The target is a FimD/PapC C-terminal domain-containing protein from Enterobacter agglomerans, possibly a single domain of the full protein. The binding site is a stretch of β-strands and neighbouring loops, approached by a helical minibinder of 84 residues. All structures and binding effects described here are model predictions, not experimental findings.

Target sequence: MPTAGAIIPVKFKIRVGAKAIITLLQPDSTKVPFGSVVRISSDSGNEGIVDNDGKVYMSGLPPEGNLTVIGKTQSLKCPYHLIKNDEAHGLNFFTAKCK

Starting binder: MLSKRERFDELFEKLRDDEENGSEEDPEIRRAYFRYAQDIYEAYESGYDYSEEEVAALLSIFGFNEDLKEMYSLYLEMIKEAEQ

Predicted structure:
Amino acid sequence: MPTAGAIIPVKFKIRVGAKAIITLLQPDSTKVPFGSVVRISSDSGNEGIVDNDGKVYMSGLPPEGNLTVIGKTQSLKCPYHLIKNDEAHGLNFFTAKCK
Amino acid sequence: MLSKRERFDELFEKLRDDEENGSEEDPEIRRAYFRYAQDIYEAYESGYDYSEEEVAALLSIFGFNEDLKEMYSLYLEMIKEAEQ
């Protein structure tokens, strides 16, 4: 007997790129504030939200590039360079200092 | 009463609808919530287990939104049950 399996829609696409938990530091080395929105600078539709410990989860990260912390008066640019990860689905943990 | 999988799917669709039609949060925040929901759904479909450290970090980050938090909690329960 076929069972009614709930299948996610076929139009759901997996993003290519790394997954990471990133600690974001402001230029003065303090953590980026809770609730800040972060975007992958090369991918305008790819956002995350900073937690209460200055950490953001991002996926679809290219091996190097910039993150943008969206501010009300000024944005921060946070360059990063991933160390290669051989595991197909592991999370990278790193710190990026924003400018 | 919905099964865990049915509630998980319900929460995913709710977060999708909020992203498309919601008005209570800024658009970029709603996009981030739904992006996280998509990542949870992908993790469930692939059947991968996260380490305890990874789970703790993701629970902290996903806790911003009650629907997202529940969706991730259901994911964790369903993965644990599938291992038995």
């Amino acid at each position: 007997m076929p069972t009614a399996g709930a299948i996610i829609p076929v139009k759901f696409k997996i993003r290519v790129g790394a997954k990471a938990i990133i600690t974001l530091l402001q230029p003065d080395s303090t953590k980026v504030p809770f609730g800040s929105v972060v975007r992958i600078s090369s991918d305008s539709g790819n956002e995350g939200i900073v937690d209460n410990d200055g950490k953001v989860y991002m996926s679809g990260l290219p091996p190097e590039g910039n993150l943008t912390v969206i501010g009300k008066t000024q944005s921060l640019k946070c360059p990063y360079h991933l160390i290669k990860n051989d595991e197909a689905h592991g999370l990278n943990f790193f710190t990026a200092k924003c400018k | 009463m919905l099964s865990k999988r049915e509630r998980f799917d319900e929460l995913f669709e709710k977060l999708r609808d909020d992203e498309e039609n919601g008005s209570e949060e800024d658009p970029e925040i709603r996009r981030a919530y739904f992006r996280y929901a998509q990542d949870i759904y992908e993790a469930y479909e692939s059947g991968y287990d996260y380490s305890e450290e990874e789970v703790a970090a993701l629970l902290s980050i996903f806790g911003f939104n009650e629907d997202l938090k529940e969706m991730y909690s259901l994911y964790l329960e369903m993965i644990k049950e599938a291992e038995q």

At the start, the binder's second helix lies along target E47, G48, I49 and Y57, while its third reaches target I21, Y57, L91 and F93. Each variant is made from, and compared with, the best design so far.

## Variant 1: A32E and D39E

Binder A32 rests against target E47, G48 and I49, and D39 hydrogen-bonds to target Y57 and S59. With glutamate at both positions, predicted affinity decreases sharply, and no reliable pose emerges. A long acid at position 32 may be both crowded and repelled by target E47.

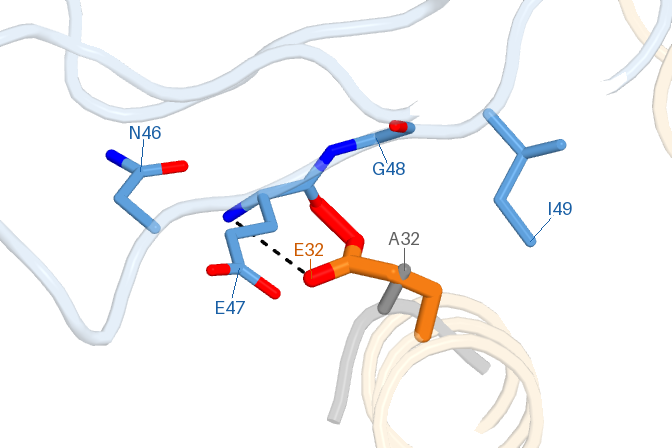
A32E beside target E47, G48 and I49, with the old side chain gray, the new one orange and target residues blue. Throughout, dashed lines are the polar contacts of just the one model drawn; only those that persist from model to model count as bonds in the text.

## Variant 2: E54M and L58M

Binder E54 contacts target L91 and F93 and hydrogen-bonds to the L91 backbone, while L58 touches target Y57 and L91. Two methionines leave predicted affinity essentially unchanged. M54 keeps the packing without the hydrogen bond, and M58 trades target L91 for I21, suggesting that this hydrophobic patch accepts flexible, nonpolar side chains.

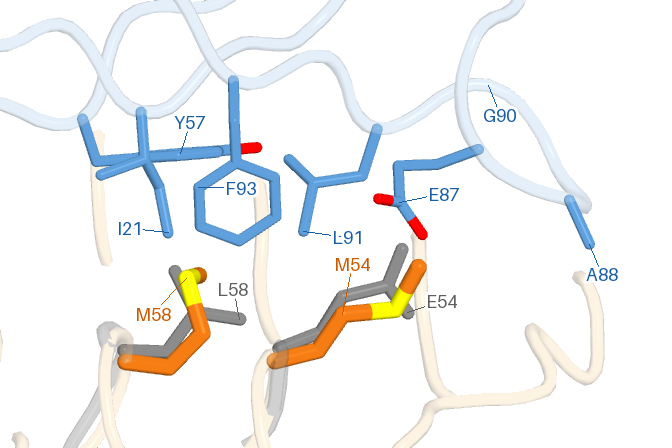
E54M and L58M near target I21, Y57, L91 and F93.

## Variant 3: R31S and D39E

Binder R31 forms a salt bridge with target E47, and D39 bonds to target Y57 and S59. The variant is a poorer predicted binder. S31 offers E47 only a hydrogen bond, and the longer E39 keeps the bond to S59 but loses the one to Y57. Either loss could be responsible.

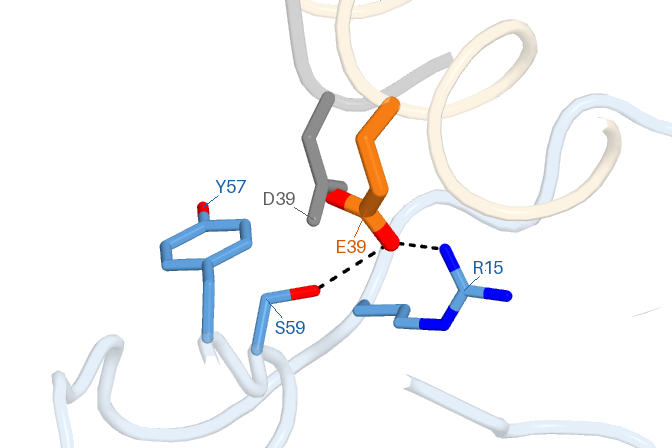
D39E with target R15, Y57 and S59.

## Variant 4: A32L and F64Y

These substitutions enlarge binder A32, which meets target E47, G48 and I49, and F64, which meets target F34 and D51. Predicted affinity decreases greatly. Y64 adds a bond to the target N52 backbone, but binder Y36 loses its contact with target G48 and its bond to the I49 backbone. Leucine plausibly wedges the helix away from the strand.

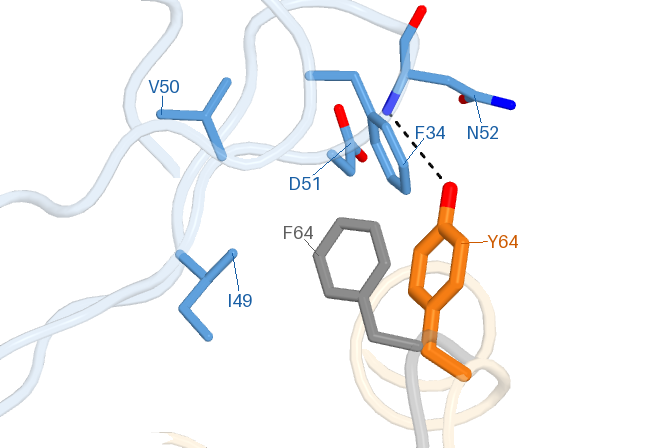
F64Y near target F34, D51 and N52.

## Variant 5: R35N, Y48E and F62Y

Binder R35 lies against the like-charged target R15, Y48 touches target H89, and F62 touches target Y57. The three substitutions give a better predicted binder and are carried forward. N35 hydrogen-bonds to the backbone of target G45 and E47, whereas E48 has no lasting contact and Y62 only grazes Y57. Exchanging repulsion for hydrogen bonds is the likeliest explanation, although it is not tested alone.

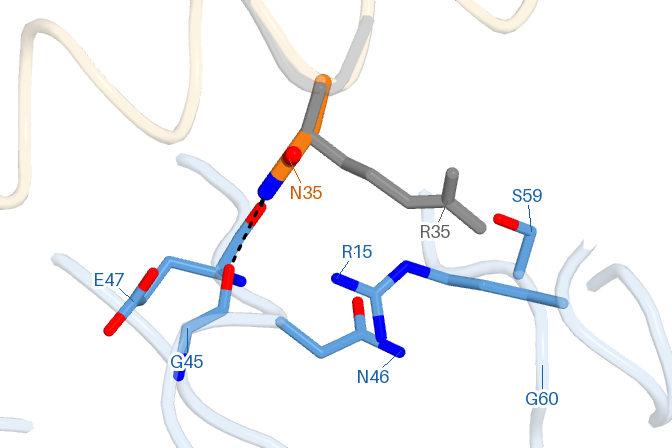
R35N among target R15, G45 and E47.

## Variant 6: F12Y and N35Y

Binder F12 has no stable target contact here, while N35 holds the backbone of target G45 and E47. With tyrosine at both, predicted affinity decreases. Y35 lies against target R15 and bonds to N46 and S59, but gives up the asparagine's backbone bonds, which may be worth more.

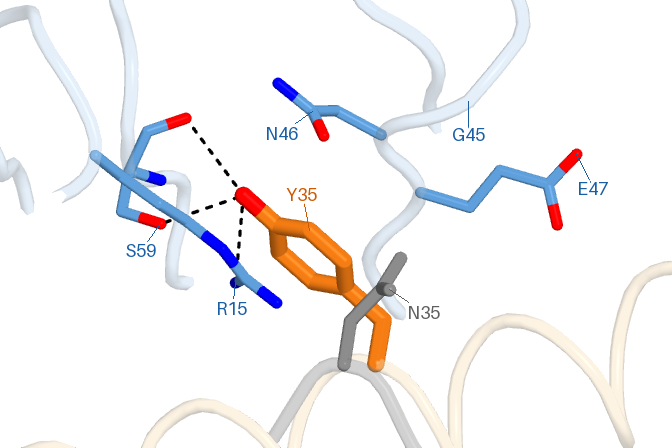
N35Y near target R15, N46 and S59.

## Variant 7: R16Q, A32L and Y50L

Binder R16 makes no lasting contact, A32 sits on target E47, G48 and I49, and Y50 brushes target K19. This is a far poorer predicted binder, with no dependable pose. It shares A32L with variant 4, which points to crowding at position 32.

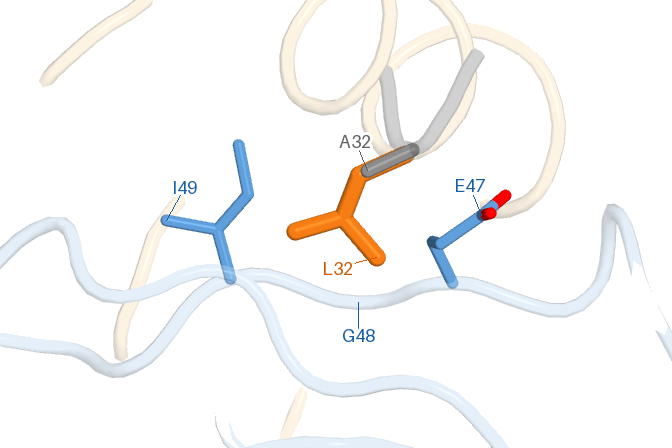
A32L against target E47, G48 and I49, with the variant overlaid on the earlier pose.

## Variant 8: E28Y and Y36I

Binder E28 touches target V37. Y36 lies on target G48 and Y57 and hydrogen-bonds to the backbone of I49 and Y57. Replacing both causes a large decrease in predicted affinity. The pose shifts, with Y28 reaching target I49 and D51 and I36 retaining only Y57. Isoleucine cannot make the tyrosine's hydrogen bonds, so an anchor is probably lost.

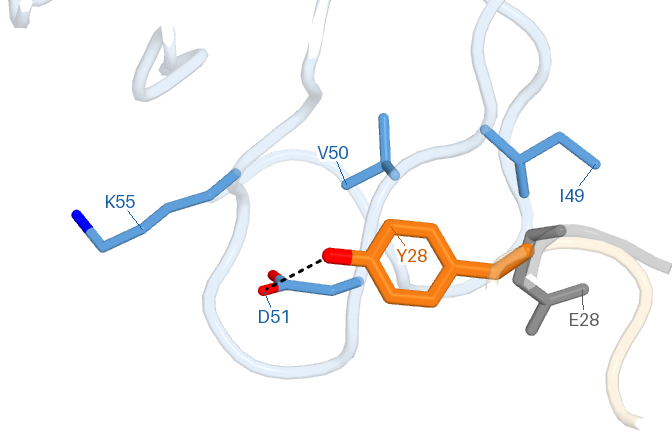
E28Y near target I49 and D51, with the old binder overlaid on the new pose.

## Variant 9: Y33F and Y41H

Binder Y33 contacts target I49, and Y41 contacts target V10. Predicted affinity stays about the same. F33 still meets I49, while H41 has no persistent partner, so neither the hydroxyl at position 33 nor the V10 contact appears important.

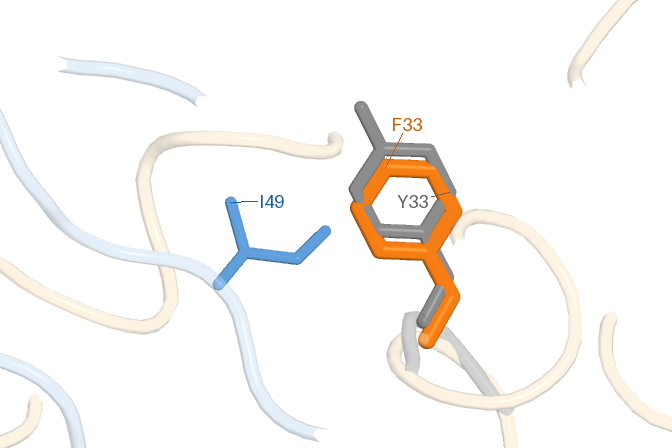
Y33F beside target I49.

## Variant 10: Q38E and E48Q

Binder Q38 rests on target F12, and E48 has no stable contact. Predicted affinity increases, and this becomes the best design so far. E38 adds a salt bridge to target R15 and a bond to the K13 backbone, and binder N35 now also bonds to R15. Since Q48 remains unengaged, the gain probably comes from an acid complementing this basic loop.

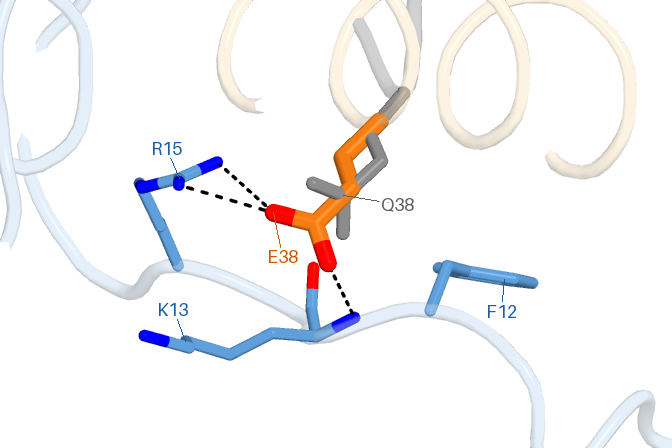
Q38E with target F12, K13 and R15.

## Variant 11: F12Y, E42Y and Y50R

Binder F12 now touches target K11 and F12, E42 skims target F12, I14, R15 and K19, and Y50 contacts target L91. The result is a poorer predicted binder. Y12 gains a bond to the target K11 backbone and Y42 settles on target F12 and I14, but R50 leaves L91 and approaches K19. Removing an acid and adding a base likely suits this positive region badly.

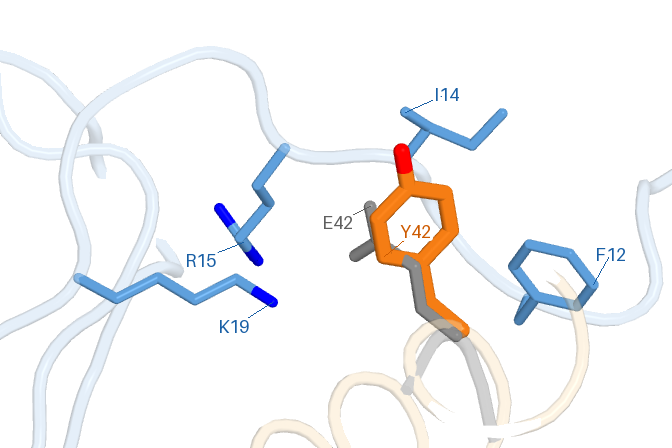
E42Y near target F12, I14, R15 and K19.

## Variant 12: A32E and Y41K

Binder A32 contacts target E47, G48 and I49, and Y41 now lies on target F12. Predicted affinity decreases steeply, and no trustworthy pose is found. The resemblance to variant 1 implicates E32, though the lysine may contribute.

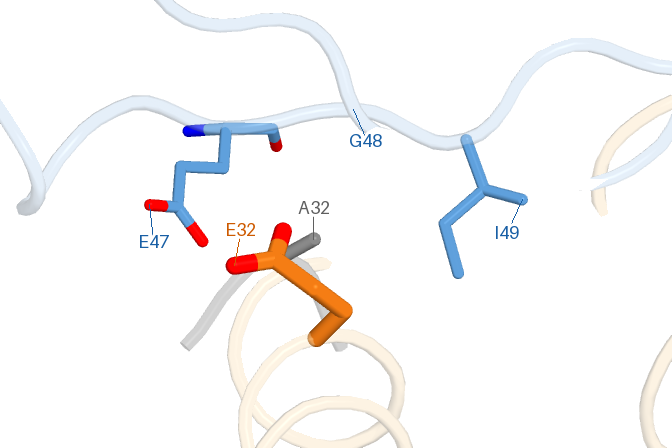
A32E beside target E47, G48 and I49.

## Variant 13: R16K and Y50F

Binder R16 touches target K11, and Y50 touches target L91. The variant is a comparable predicted binder. K16 loses its contact, but F50 stays on L91, suggesting that the ring suffices without its hydroxyl.

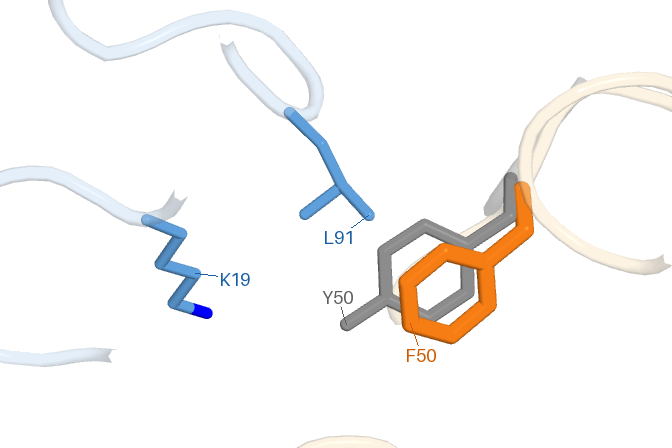
Y50F with target K19 and L91.

## Variant 14: F12V, E54L and Y62L

Binder F12 meets target K11 and F12, E54 holds target L91 and F93, and Y62 grazes target Y57. Together the substitutions make a much poorer predicted binder. V12 keeps only target F12, L54 moves to Y57, and L62 has no steady partner. Binder E38 also loses target K13, and Y50 loses L91. Methionine was tolerated at position 54, so lost packing at both edges is a likelier cause than the missing acid.

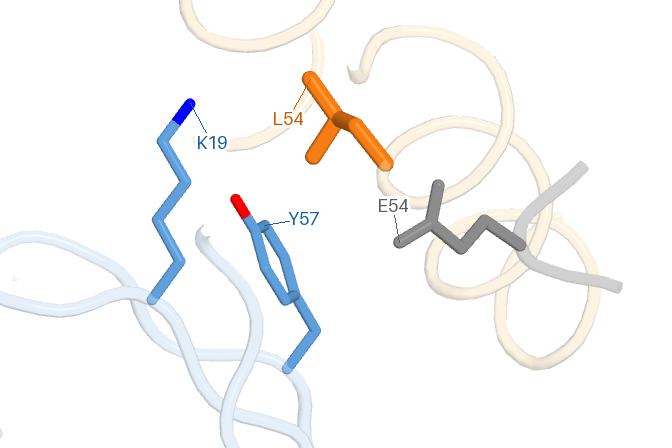
E54L near target K19 and Y57, with the old binder overlaid on the new pose.

## Variant 15: D9Q, E38M and E54A

Binder D9 has no lasting contact, E38 engages target F12, K13 and R15, and E54 engages target L91 and F93. Predicted affinity decreases. Q9 remains unengaged, M38 retains only target F12, and A54 hardly reaches the hydrophobic patch. Both the lost salt bridge and the thinner packing may matter.

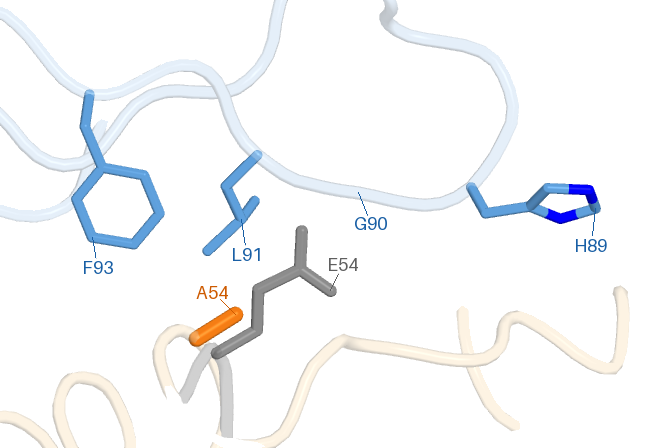
E54A near target L91 and F93.

## Variant 16: R31M, L58M and S60D

Binder R31 touches target G45 and pairs with E47, L58 contacts target Y57 and L91, and S60 hydrogen-bonds to target D51. This combination is a poorer predicted binder. M58 adds target I21, but M31 cannot form the salt bridge, and D60 replaces a hydrogen bond with an acid near D51. As L58M was tolerated in variant 2, the other two are more suspect.

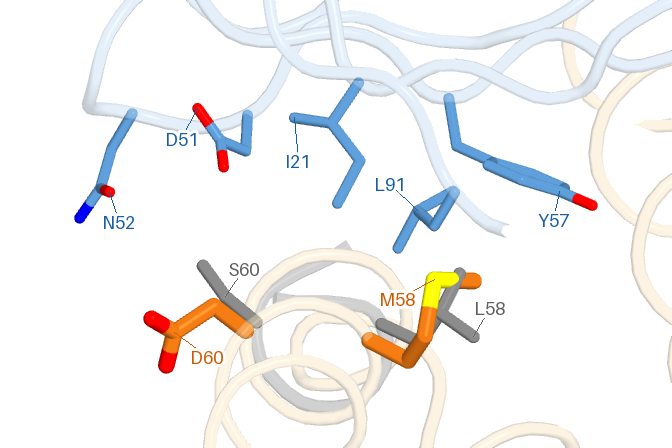
L58M and S60D near target I21, D51, Y57 and L91.

## Variant 17: A32T and E38Q

Binder A32 fits against target E47, G48 and I49, while E38 binds target K13 and R15 and rests on F12. A large decrease in predicted affinity follows. T32 keeps the alanine's partners, but Q38 retains only target F12, and binder N35 loses its bonds to target R15 and the E47 backbone. Even threonine may be too bulky, though the lost charge confounds the comparison.

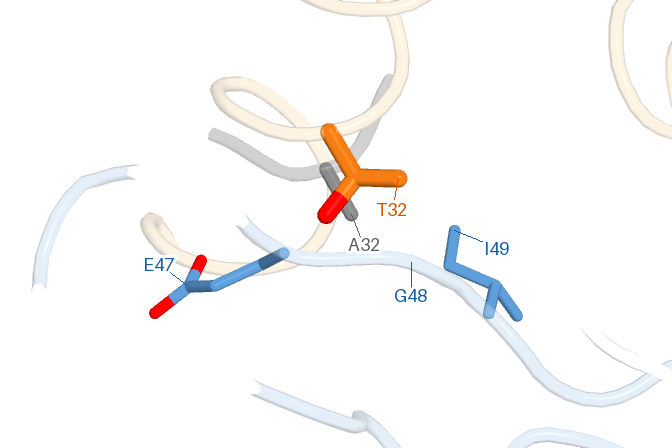
A32T against target E47, G48 and I49.

## Variant 18: Y33K and L59K

Binder Y33 touches target I49, and L59 has no stable target contact. With two lysines, the design is a better predicted binder, and both are kept. Neither lysine steadily touches the target, and binder F64 loses its contact with target D51, so the contacts do not explain the gain.

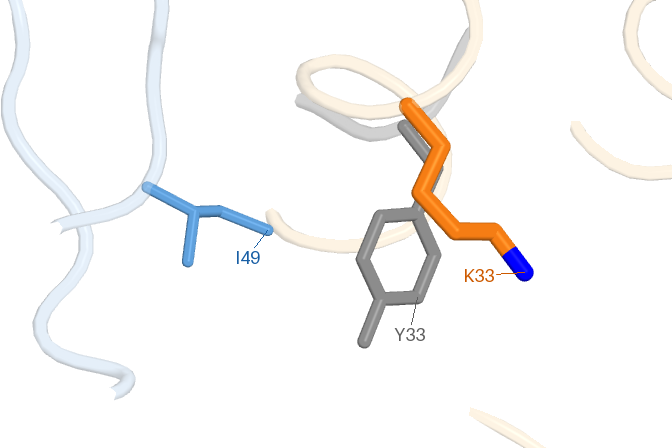
Y33K near target I49.

## Variant 19: A32E and Y36M

Binder A32 and Y36 together cover target E47, G48, I49 and Y57, with the tyrosine bonding to the backbone. Predicted affinity decreases dramatically. The pose shifts, both new residues land on target Y57, and binder N35 loses its backbone bonds. The close fit along the strand apparently cannot survive this pair.

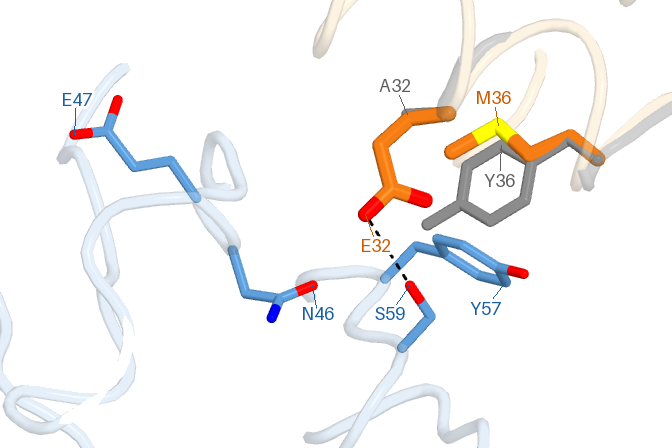
A32E and Y36M near target E47 and Y57, with the old binder overlaid on the new pose.

## The final design and what the predictions favor

The best design overall is variant 18, which carries Y33K, R35N, Q38E, Y48Q, L59K and F62Y. It is a far better predicted binder than the start, and its interface is modelled with confidence.

Final binder: MLSKRERFDELFEKLRDDEENGSEEDPEIRRAKFNYAEDIYEAYESGQDYSEEEVAALKSIYGFNEDLKEMYSLYLEMIKEAEQ

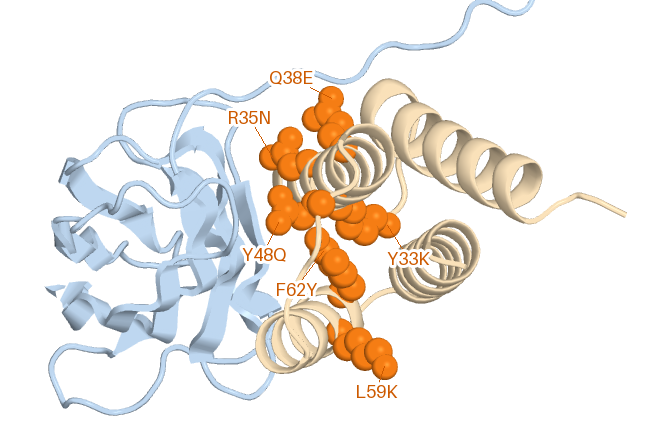
The final complex, with the target pale blue, the binder pale orange and side chains that differ from the start as orange spheres.

The predictions favor a close fit between the second helix and target E47 to I49. This calls for alanine at binder position 32 and tyrosine at 36, whose hydroxyl can reach the target backbone. Every variant altering either is a far poorer predicted binder, although each also carries another substitution.

Around this core, the models prefer asparagine at binder position 35 for the backbone of target G45 and E47, and the short aspartate at 39 for target Y57 and S59. They also favor glutamate at 38 beside target K13 and R15, and arginine at 31 near target E47, although neither salt bridge persists in the final model.

Target I21, Y57, L91 and F93 appear to want nonpolar cover: an aromatic ring at binder position 50, a long unbranched side chain at 54, and leucine or methionine at 58. Binder I61 and F64 complete the interface, though their individual importance is unresolved.

The predictions argue against bulk at binder position 32, loss of the hydrogen bonds at 36, positive charge beside target R15 or K19, and new acids facing target E47 or D51.